Nanobody substitutions against a bacterial DUF5606 domain-containing protein

Target sequence: MEFNKIIAVTGKPGLFEILSQTKTGVIVKSIVDGKRFPITATHNVSLLENIAIYTYEEEVPLAKIFKNIADKEDNKEAISHKESAAKLTEYFSEILPDFDEERVYASNIKKVIQWYNTLAKANFDFNTLAVEAVTAEEEE

Starting nanobody, numbered sequentially rather than by an antibody scheme: QLQLVESGGGLVQAGGSLRLSCTASGSPLKMGWFRQGPGKEREFVAYIFVVFGITYYADSVKGRFTISRDNAKNTLYLQMNSLKSEDTAVYYCAAQTLETGSRWVWGKGTRVTVSS

Predicted complex (target, then binder):
Amino acid sequence: MEFNKIIAVTGKPGLFEILSQTKTGVIVKSIVDGKRFPITATHNVSLLENIAIYTYEEEVPLAKIFKNIADKEDNKEAISHKESAAKLTEYFSEILPDFDEERVYASNIKKVIQWYNTLAKANFDFNTLAVEAVTAEEEE
Amino acid sequence: QLQLVESGGGLVQAGGSLRLSCTASGSPLKMGWFRQGPGKEREFVAYIFVVFGITYYADSVKGRFTISRDNAKNTLYLQMNSLKSEDTAVYYCAAQTLETGSRWVWGKGTRVTVSS
Repeated sequence: MEFNKIIAVTGKPGLFEILSQTKTGVIVKSIVDGKRFPITATHNVSLLENIAIYTYEEEVPLAKIFKNIADKEDNKEAISHKESAAKLTEYFSEILPDFDEERVYASNIKKVIQWYNTLAKANFDFNTLAVEAVTAEEEE
Repeated sequence: QLQLVESGGGLVQAGGSLRLSCTASGSPLKMGWFRQGPGKEREFVAYIFVVFGITYYADSVKGRFTISRDNAKNTLYLQMNSLKSEDTAVYYCAAQTLETGSRWVWGKGTRVTVSS
């Protein structure tokens, strides 16, 4: 399971892995229940690799946040996303101390924690998340 | 085999515009542009999630650059407006497929020089 193939779909709970490309979309597998189905241009799709959280100085990619959570939790599940908004916010402050509290809502924090736990339950290897640098790779 | 060929680079005055093109073989999942300025490391500019048409931009180019694709011609474009001297770089077309995963396949690059 590669992080750059993980999507969220508005209106569909959970996370999805892209398995194949079609002319008008993709075939995905639900990370939660393993069911396969098509996602097309009529759906509102987000790649997790392009999601970032505001801090007071810069936007921080979700991958970095997941790596920070994984380091804190020894690659295991974090706190439940069902905890109170106050507890979730306190937890998130340990992960990203400078997050922009005026732009980042408790519902965003809940979603981030829920997604992390979804991946942890699926035994995603958070050590594969790359340090953020542009890497030139030659075609061979 | 995925192959990428860029064109459209050149010399342009600051404040000017330029459009880069890239033709690709195959069926990439994502296509984009990176650039490398003199003495700098290669940096992300923009990419498109091909089948959904969703675009992503580096902060330094938002509002000035537009990435687009003509699916019939399998051609990627980068429209660069309001060019600055800081935009001087070799611009590389890049693509990812399901087979390459997180690895980008690169074109040979096209040079853009922005004069004051």

All structures here are modeled, and every binding outcome is a prediction drawn from them, not a measurement.

1. S27T/L29W ranks worse than the starting binder, which remains the template. Binder Trp29 reaches target Lys5 and Ile18, whereas Leu29 only grazes target Gln21, as does either residue at binder position 27. Binder Tyr56 gains a hydrogen bond to target Asn50, but binder Pro28 loses its backbone bond to Gln21, which may outweigh the gains.

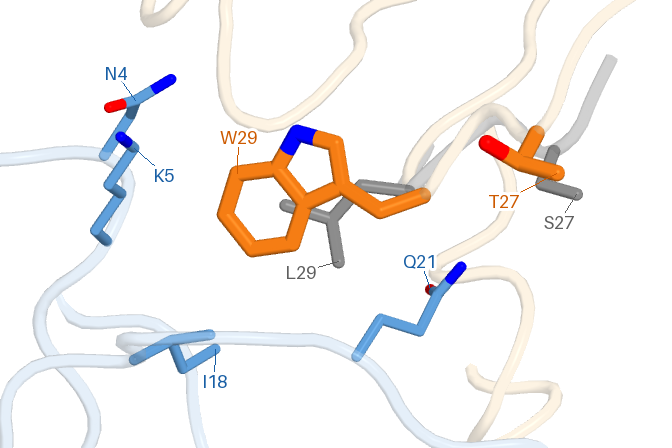
S27T/L29W, with old side chains gray, new ones orange, and target Asn4, Lys5, Ile18 and Gln21 blue. In every panel, a dashed line is a polar contact in that particular model; some don't hold up in repeat predictions, and the text doesn't count them.

2. P28L/Q96H is predicted to destabilize the complex greatly. In the template, binder Pro28 hydrogen-bonds through its backbone to target Gln21, and binder Gln96 brushes target Asn4. The candidate cannot be placed reliably, so losing proline's rigidity is only a possible cause.

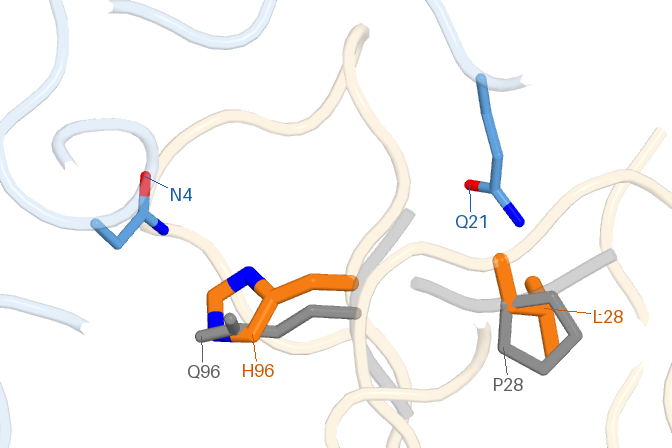
P28L/Q96H beside target Asn4 and Gln21.

3. With P28N/K30L, predicted binding is much weaker, and the docking is uncertain. Binder Lys30 forms a salt bridge with target Glu49, bonds to the target Asn4 backbone and rests against target Leu47. Leucine's side chain can supply neither polar interaction, though the proline replacement may also contribute.

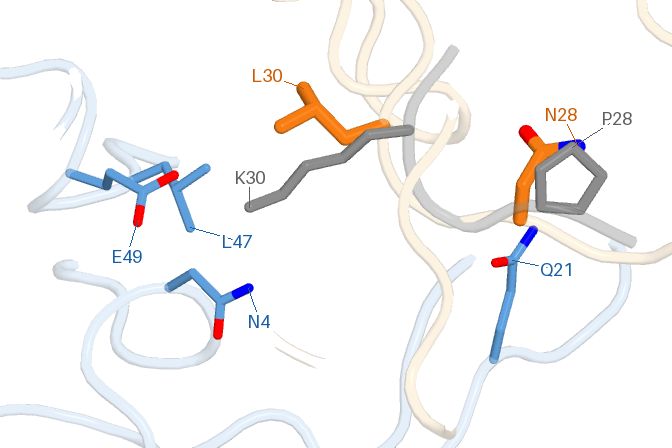
P28N/K30L with target Asn4, Gln21, Leu47 and Glu49.

4. L29Q/F49M ranks far worse and yields no dependable binding mode. Binder Leu29 makes little contact, but binder Phe49 lies against target Ile18 and Leu47. Flexible methionine may cover these hydrophobic strand residues less well than a flat ring.

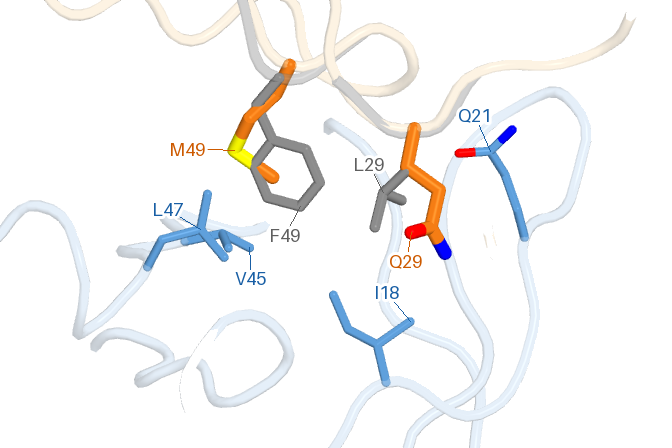
L29Q/F49M overlaid on the template's pose, with target Ile18, Gln21, Val45 and Leu47.

5. F49S/G101Y sharply weakens predicted binding, leaving the binder's placement unresolved. Serine removes the ring that meets target Ile18 and Leu47. Tyrosine might also restrict the loop shape that lets the binder Gly101 backbone bond to target Asn4.

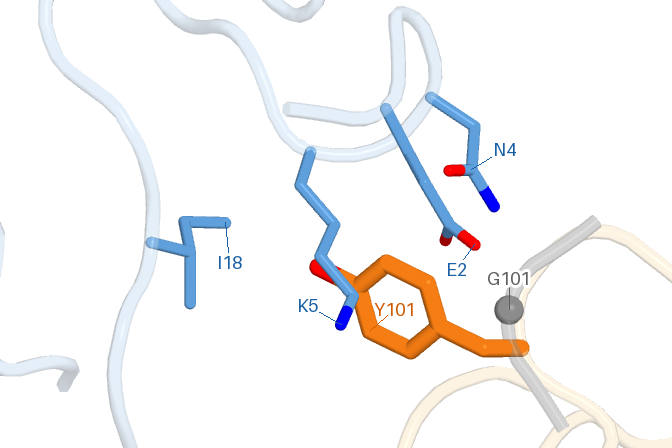
G101Y overlaid on the template's pose, with target Glu2, Asn4, Lys5 and Ile18.

6. E99R/R103S ranks worse. Binder position 99 has no persistent target contact before or after, while Ser103 gives up the marginal approach of Arg103 to target Glu137 and Glu139. Reduced attraction to this acidic tail is plausible, but the evidence is thin.

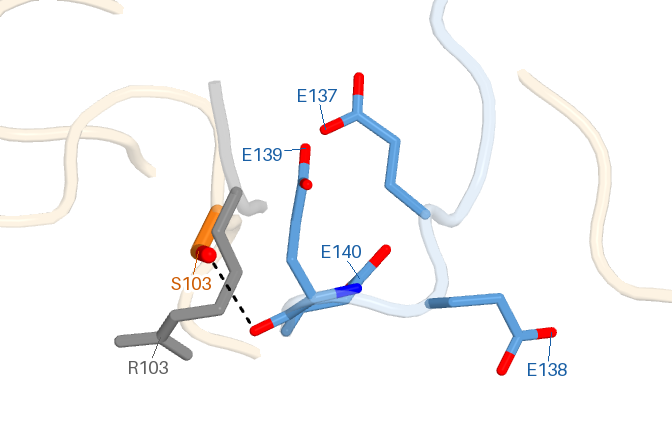
R103S near target Glu137 through Glu140.

7. T55P/L98I is predicted to stabilize the complex and becomes the template. Binder Ile98 keeps the backbone bond to target Lys5 and the contact with target Ser20, but loses leucine's packing against Lys5. Binder Ser102 gains a backbone bond to target Glu2. Binder position 55 stays off the interface. Proline and branched isoleucine could each steady the local backbone, and their effects cannot be separated.

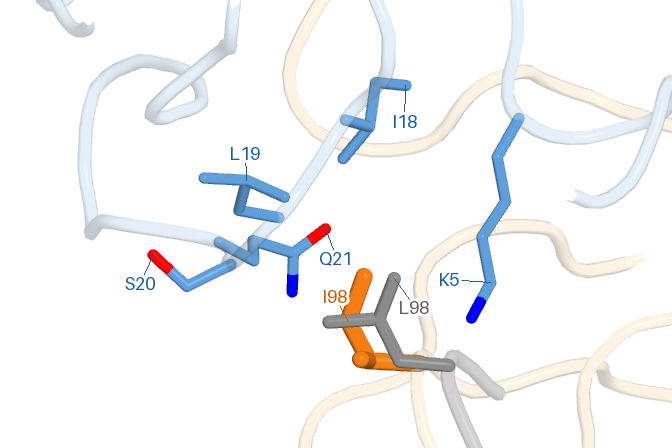
L98I with target Lys5 and Ile18 through Gln21.

8. Predicted binding is far weaker for Y47K/V51Y. Binder Tyr47 contacts target Leu47 and hydrogen-bonds to target Glu49 and Asn50. Lysine keeps the Asn50 bond and forms a salt bridge with Glu49, but loses the ring's packing. Binder Val51 sits against target Thr24 and Gly25, whereas Tyr51 spreads over Gln21, Thr22, Lys23, Gly25 and Val26. The binder shifts and its Phe52 leaves target Gly25, suggesting that the added contacts come at the expense of overall fit.

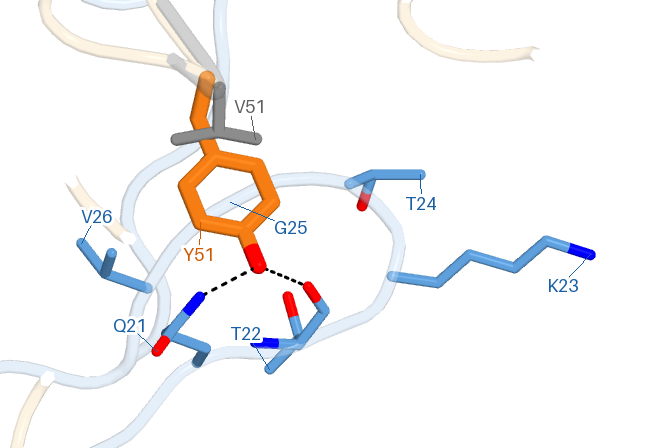
V51Y against target Gln21 through Val26.

9. F49L/I54P ranks much worse, with no trustworthy model of the complex. In this template, binder Phe49 spans target Ile7, Ile18 and Leu47, a patch that leucine may underfill. Binder Ile54 only skims target Val45, so any harm from proline more likely involves backbone shape.

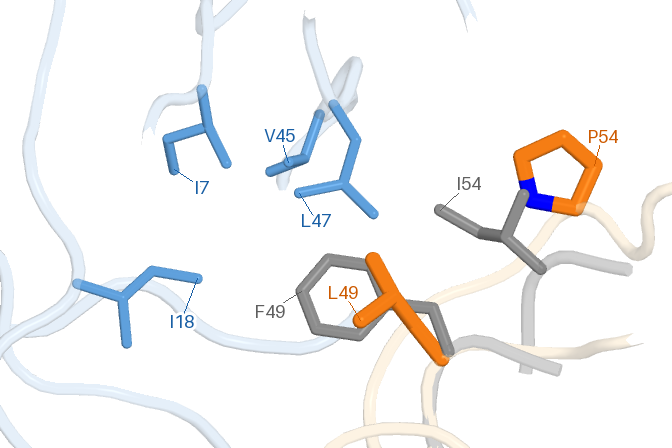
F49L/I54P with target Ile7, Ile18, Val45 and Leu47.

10. F49Y/I54M is predicted to destabilize the complex severely, and its geometry is uncertain. Tyrosine preserves the ring at binder position 49, but its hydroxyl may be costly to bury against the target's hydrophobic patch. An effect of binder Met54 cannot be excluded.

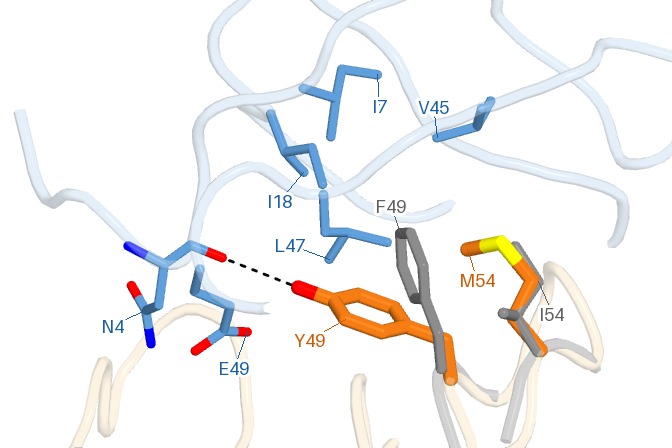
F49Y/I54M among target Asn4, Ile7, Ile18, Val45, Leu47 and Glu49.

11. P28Q/F49E gives far weaker predicted binding and no settled orientation. Glutamate would put a charge against target Ile7, Ile18 and Leu47, probably an unfavorable setting. Glutamine meanwhile removes proline's constraint on the binder backbone beside target Gln21.

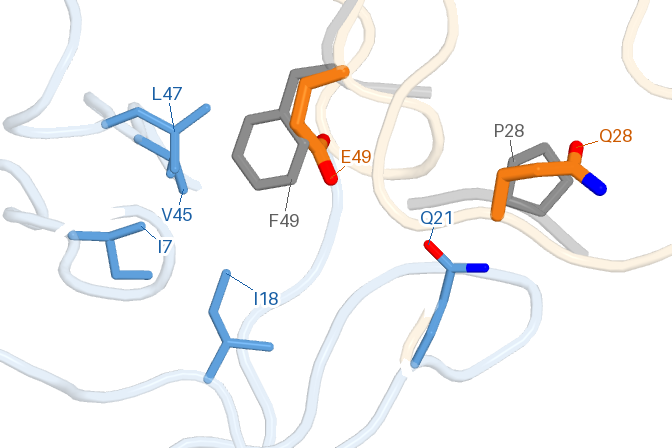
P28Q/F49E overlaid on the template's pose, with target Ile7, Ile18, Gln21 and Leu47.

12. Y47N/F52T ranks far worse, and the candidate does not dock convincingly. Binder Phe52 covers target Gly25, Val26, Ile39, Thr40, Ala41 and Val45, a surface probably too broad for threonine. Asparagine likewise lacks the reach of binder Tyr47 toward target Glu49 and Asn50.

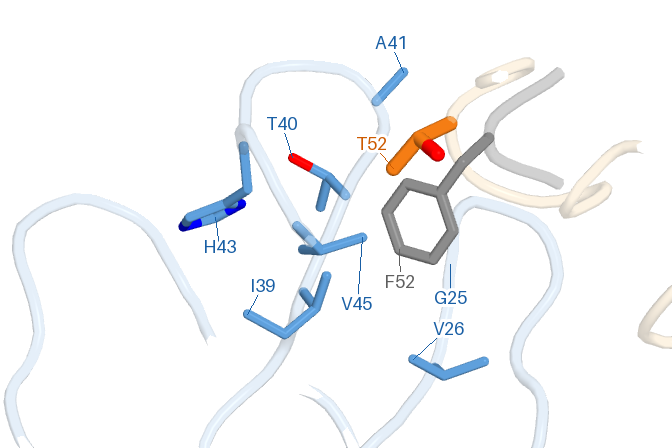
F52T with target Gly25, Val26, Ile39, Thr40, Ala41 and Val45.

13. M31Q/I54L strengthens predicted binding, and both substitutions join the template. Binder position 31 makes no lasting target contact, and binder Leu54 grazes target Val45 just as isoleucine does. Binder Ser27 loses its backbone bond to target Gln21, and binder Tyr47 its packing against target Asn50. The contacts do not explain the improvement.

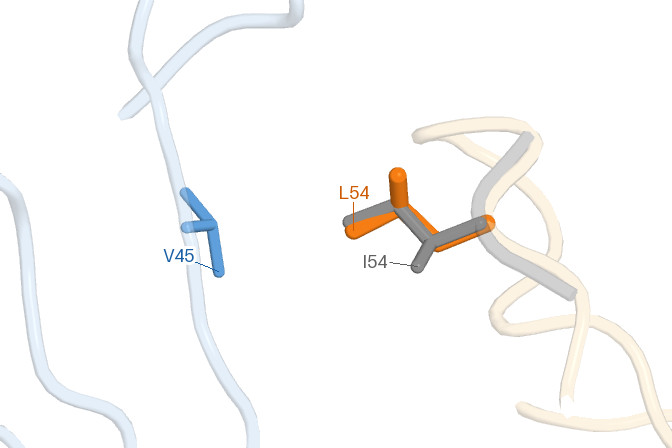
I54L beside target Val45.

14. K30Y/F49L is predicted to destabilize the complex greatly. Binder Tyr30 keeps the bond to the target Asn4 backbone but loses the target's Glu49 salt bridge and Leu47 contact. Binder Leu49 retains only Ile18 of the target's hydrophobic patch. Hydrogen bonds from binder Ile98, Gly101 and Ser102 also rearrange. Lost charge pairing and thinner hydrophobic coverage could both contribute.

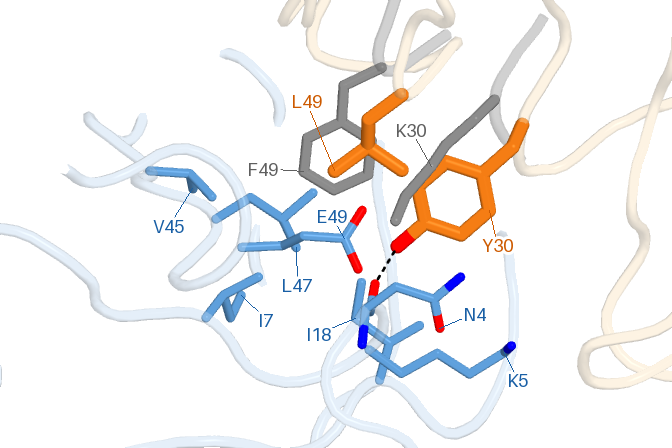
K30Y/F49L with target Asn4, Ile7, Ile18, Leu47 and Glu49.

15. P28Q/Y56N ranks much worse. Binder Gln28 preserves the backbone bond to target Gln21, and binder Asn56 keeps tyrosine's contact with target Asn50 while adding a hydrogen bond. Elsewhere, binder Trp106 gains contact with target Glu138, but binder Lys30 leaves target Leu47 and binder Ser102 loses its bond to target Glu2. These small changes do not fully explain so large a drop.

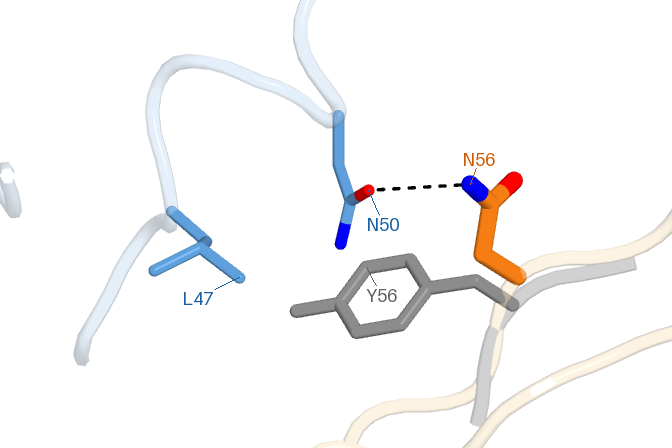
Y56N near target Leu47 and Asn50.

16. For P28L/S102T, predicted binding is weaker. Binder Leu28 still bonds to target Gln21, but binder Thr102 trades the backbone bond to target Glu2 for contact with target Asn4, and binder Ile98 loses touch with target Leu19. That trade, or greater flexibility without proline, may be responsible.

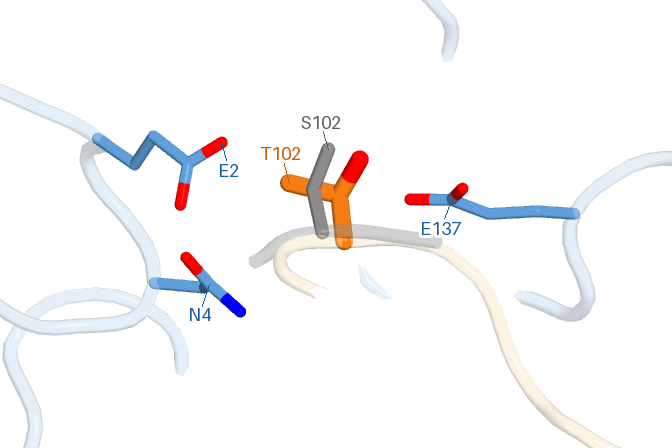
S102T with target Glu2, Asn4 and Glu137.

17. S27T/R103H ranks about level with the template, which is retained. Binder position 27 still only brushes target Gln21, and neither arginine nor histidine at binder position 103 holds a target contact. Both sites appear peripheral in this template.

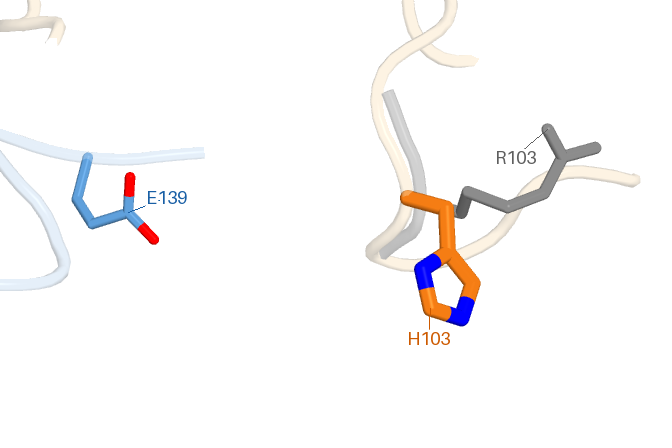
R103H near target Glu139.

The best design is candidate 13, carrying M31Q/I54L/T55P/L98I. It ranks far better than the starting nanobody, and its interface is predicted with confidence.

Final sequence: QLQLVESGGGLVQAGGSLRLSCTASGSPLKQGWFRQGPGKEREFVAYIFVVFGLPYYADSVKGRFTISRDNAKNTLYLQMNSLKSEDTAVYYCAAQTIETGSRWVWGKGTRVTVSS

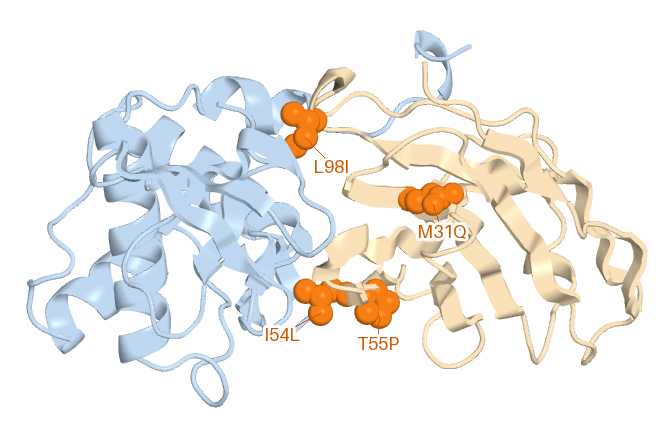
The final complex, with the target pale blue, the binder pale orange and the M31Q/I54L/T55P/L98I side chains as orange spheres.

The predictions favor a binder with phenylalanine at two hydrophobic sites: Phe49 against target Ile7, Ile18 and Leu47, and Phe52 across target Val26, Ile39, Thr40, Ala41 and Val45. Beside them, they favor binder Lys30 paired with target Glu49, binder Tyr47 and Tyr56 against the target helix at Asn50, and a compact binder Val51. Backbone hydrogen bonds complete the interface, from binder Pro28 to target Gln21 and from binder Ile98, Gly101 and Ser102 to target Lys5, Asn4 and Glu2, respectively.

The predicted gains come from candidates that preserve the aromatic residues and Lys30, pairing a leucine or isoleucine swap with a change outside the interface. The predictions disfavor candidates that replace binder Phe49 (even with tyrosine), Pro28 or Lys30, shrink the other contacting aromatics, or enlarge Val51. Because every substitution has a partner, these preferences for single positions remain inferences.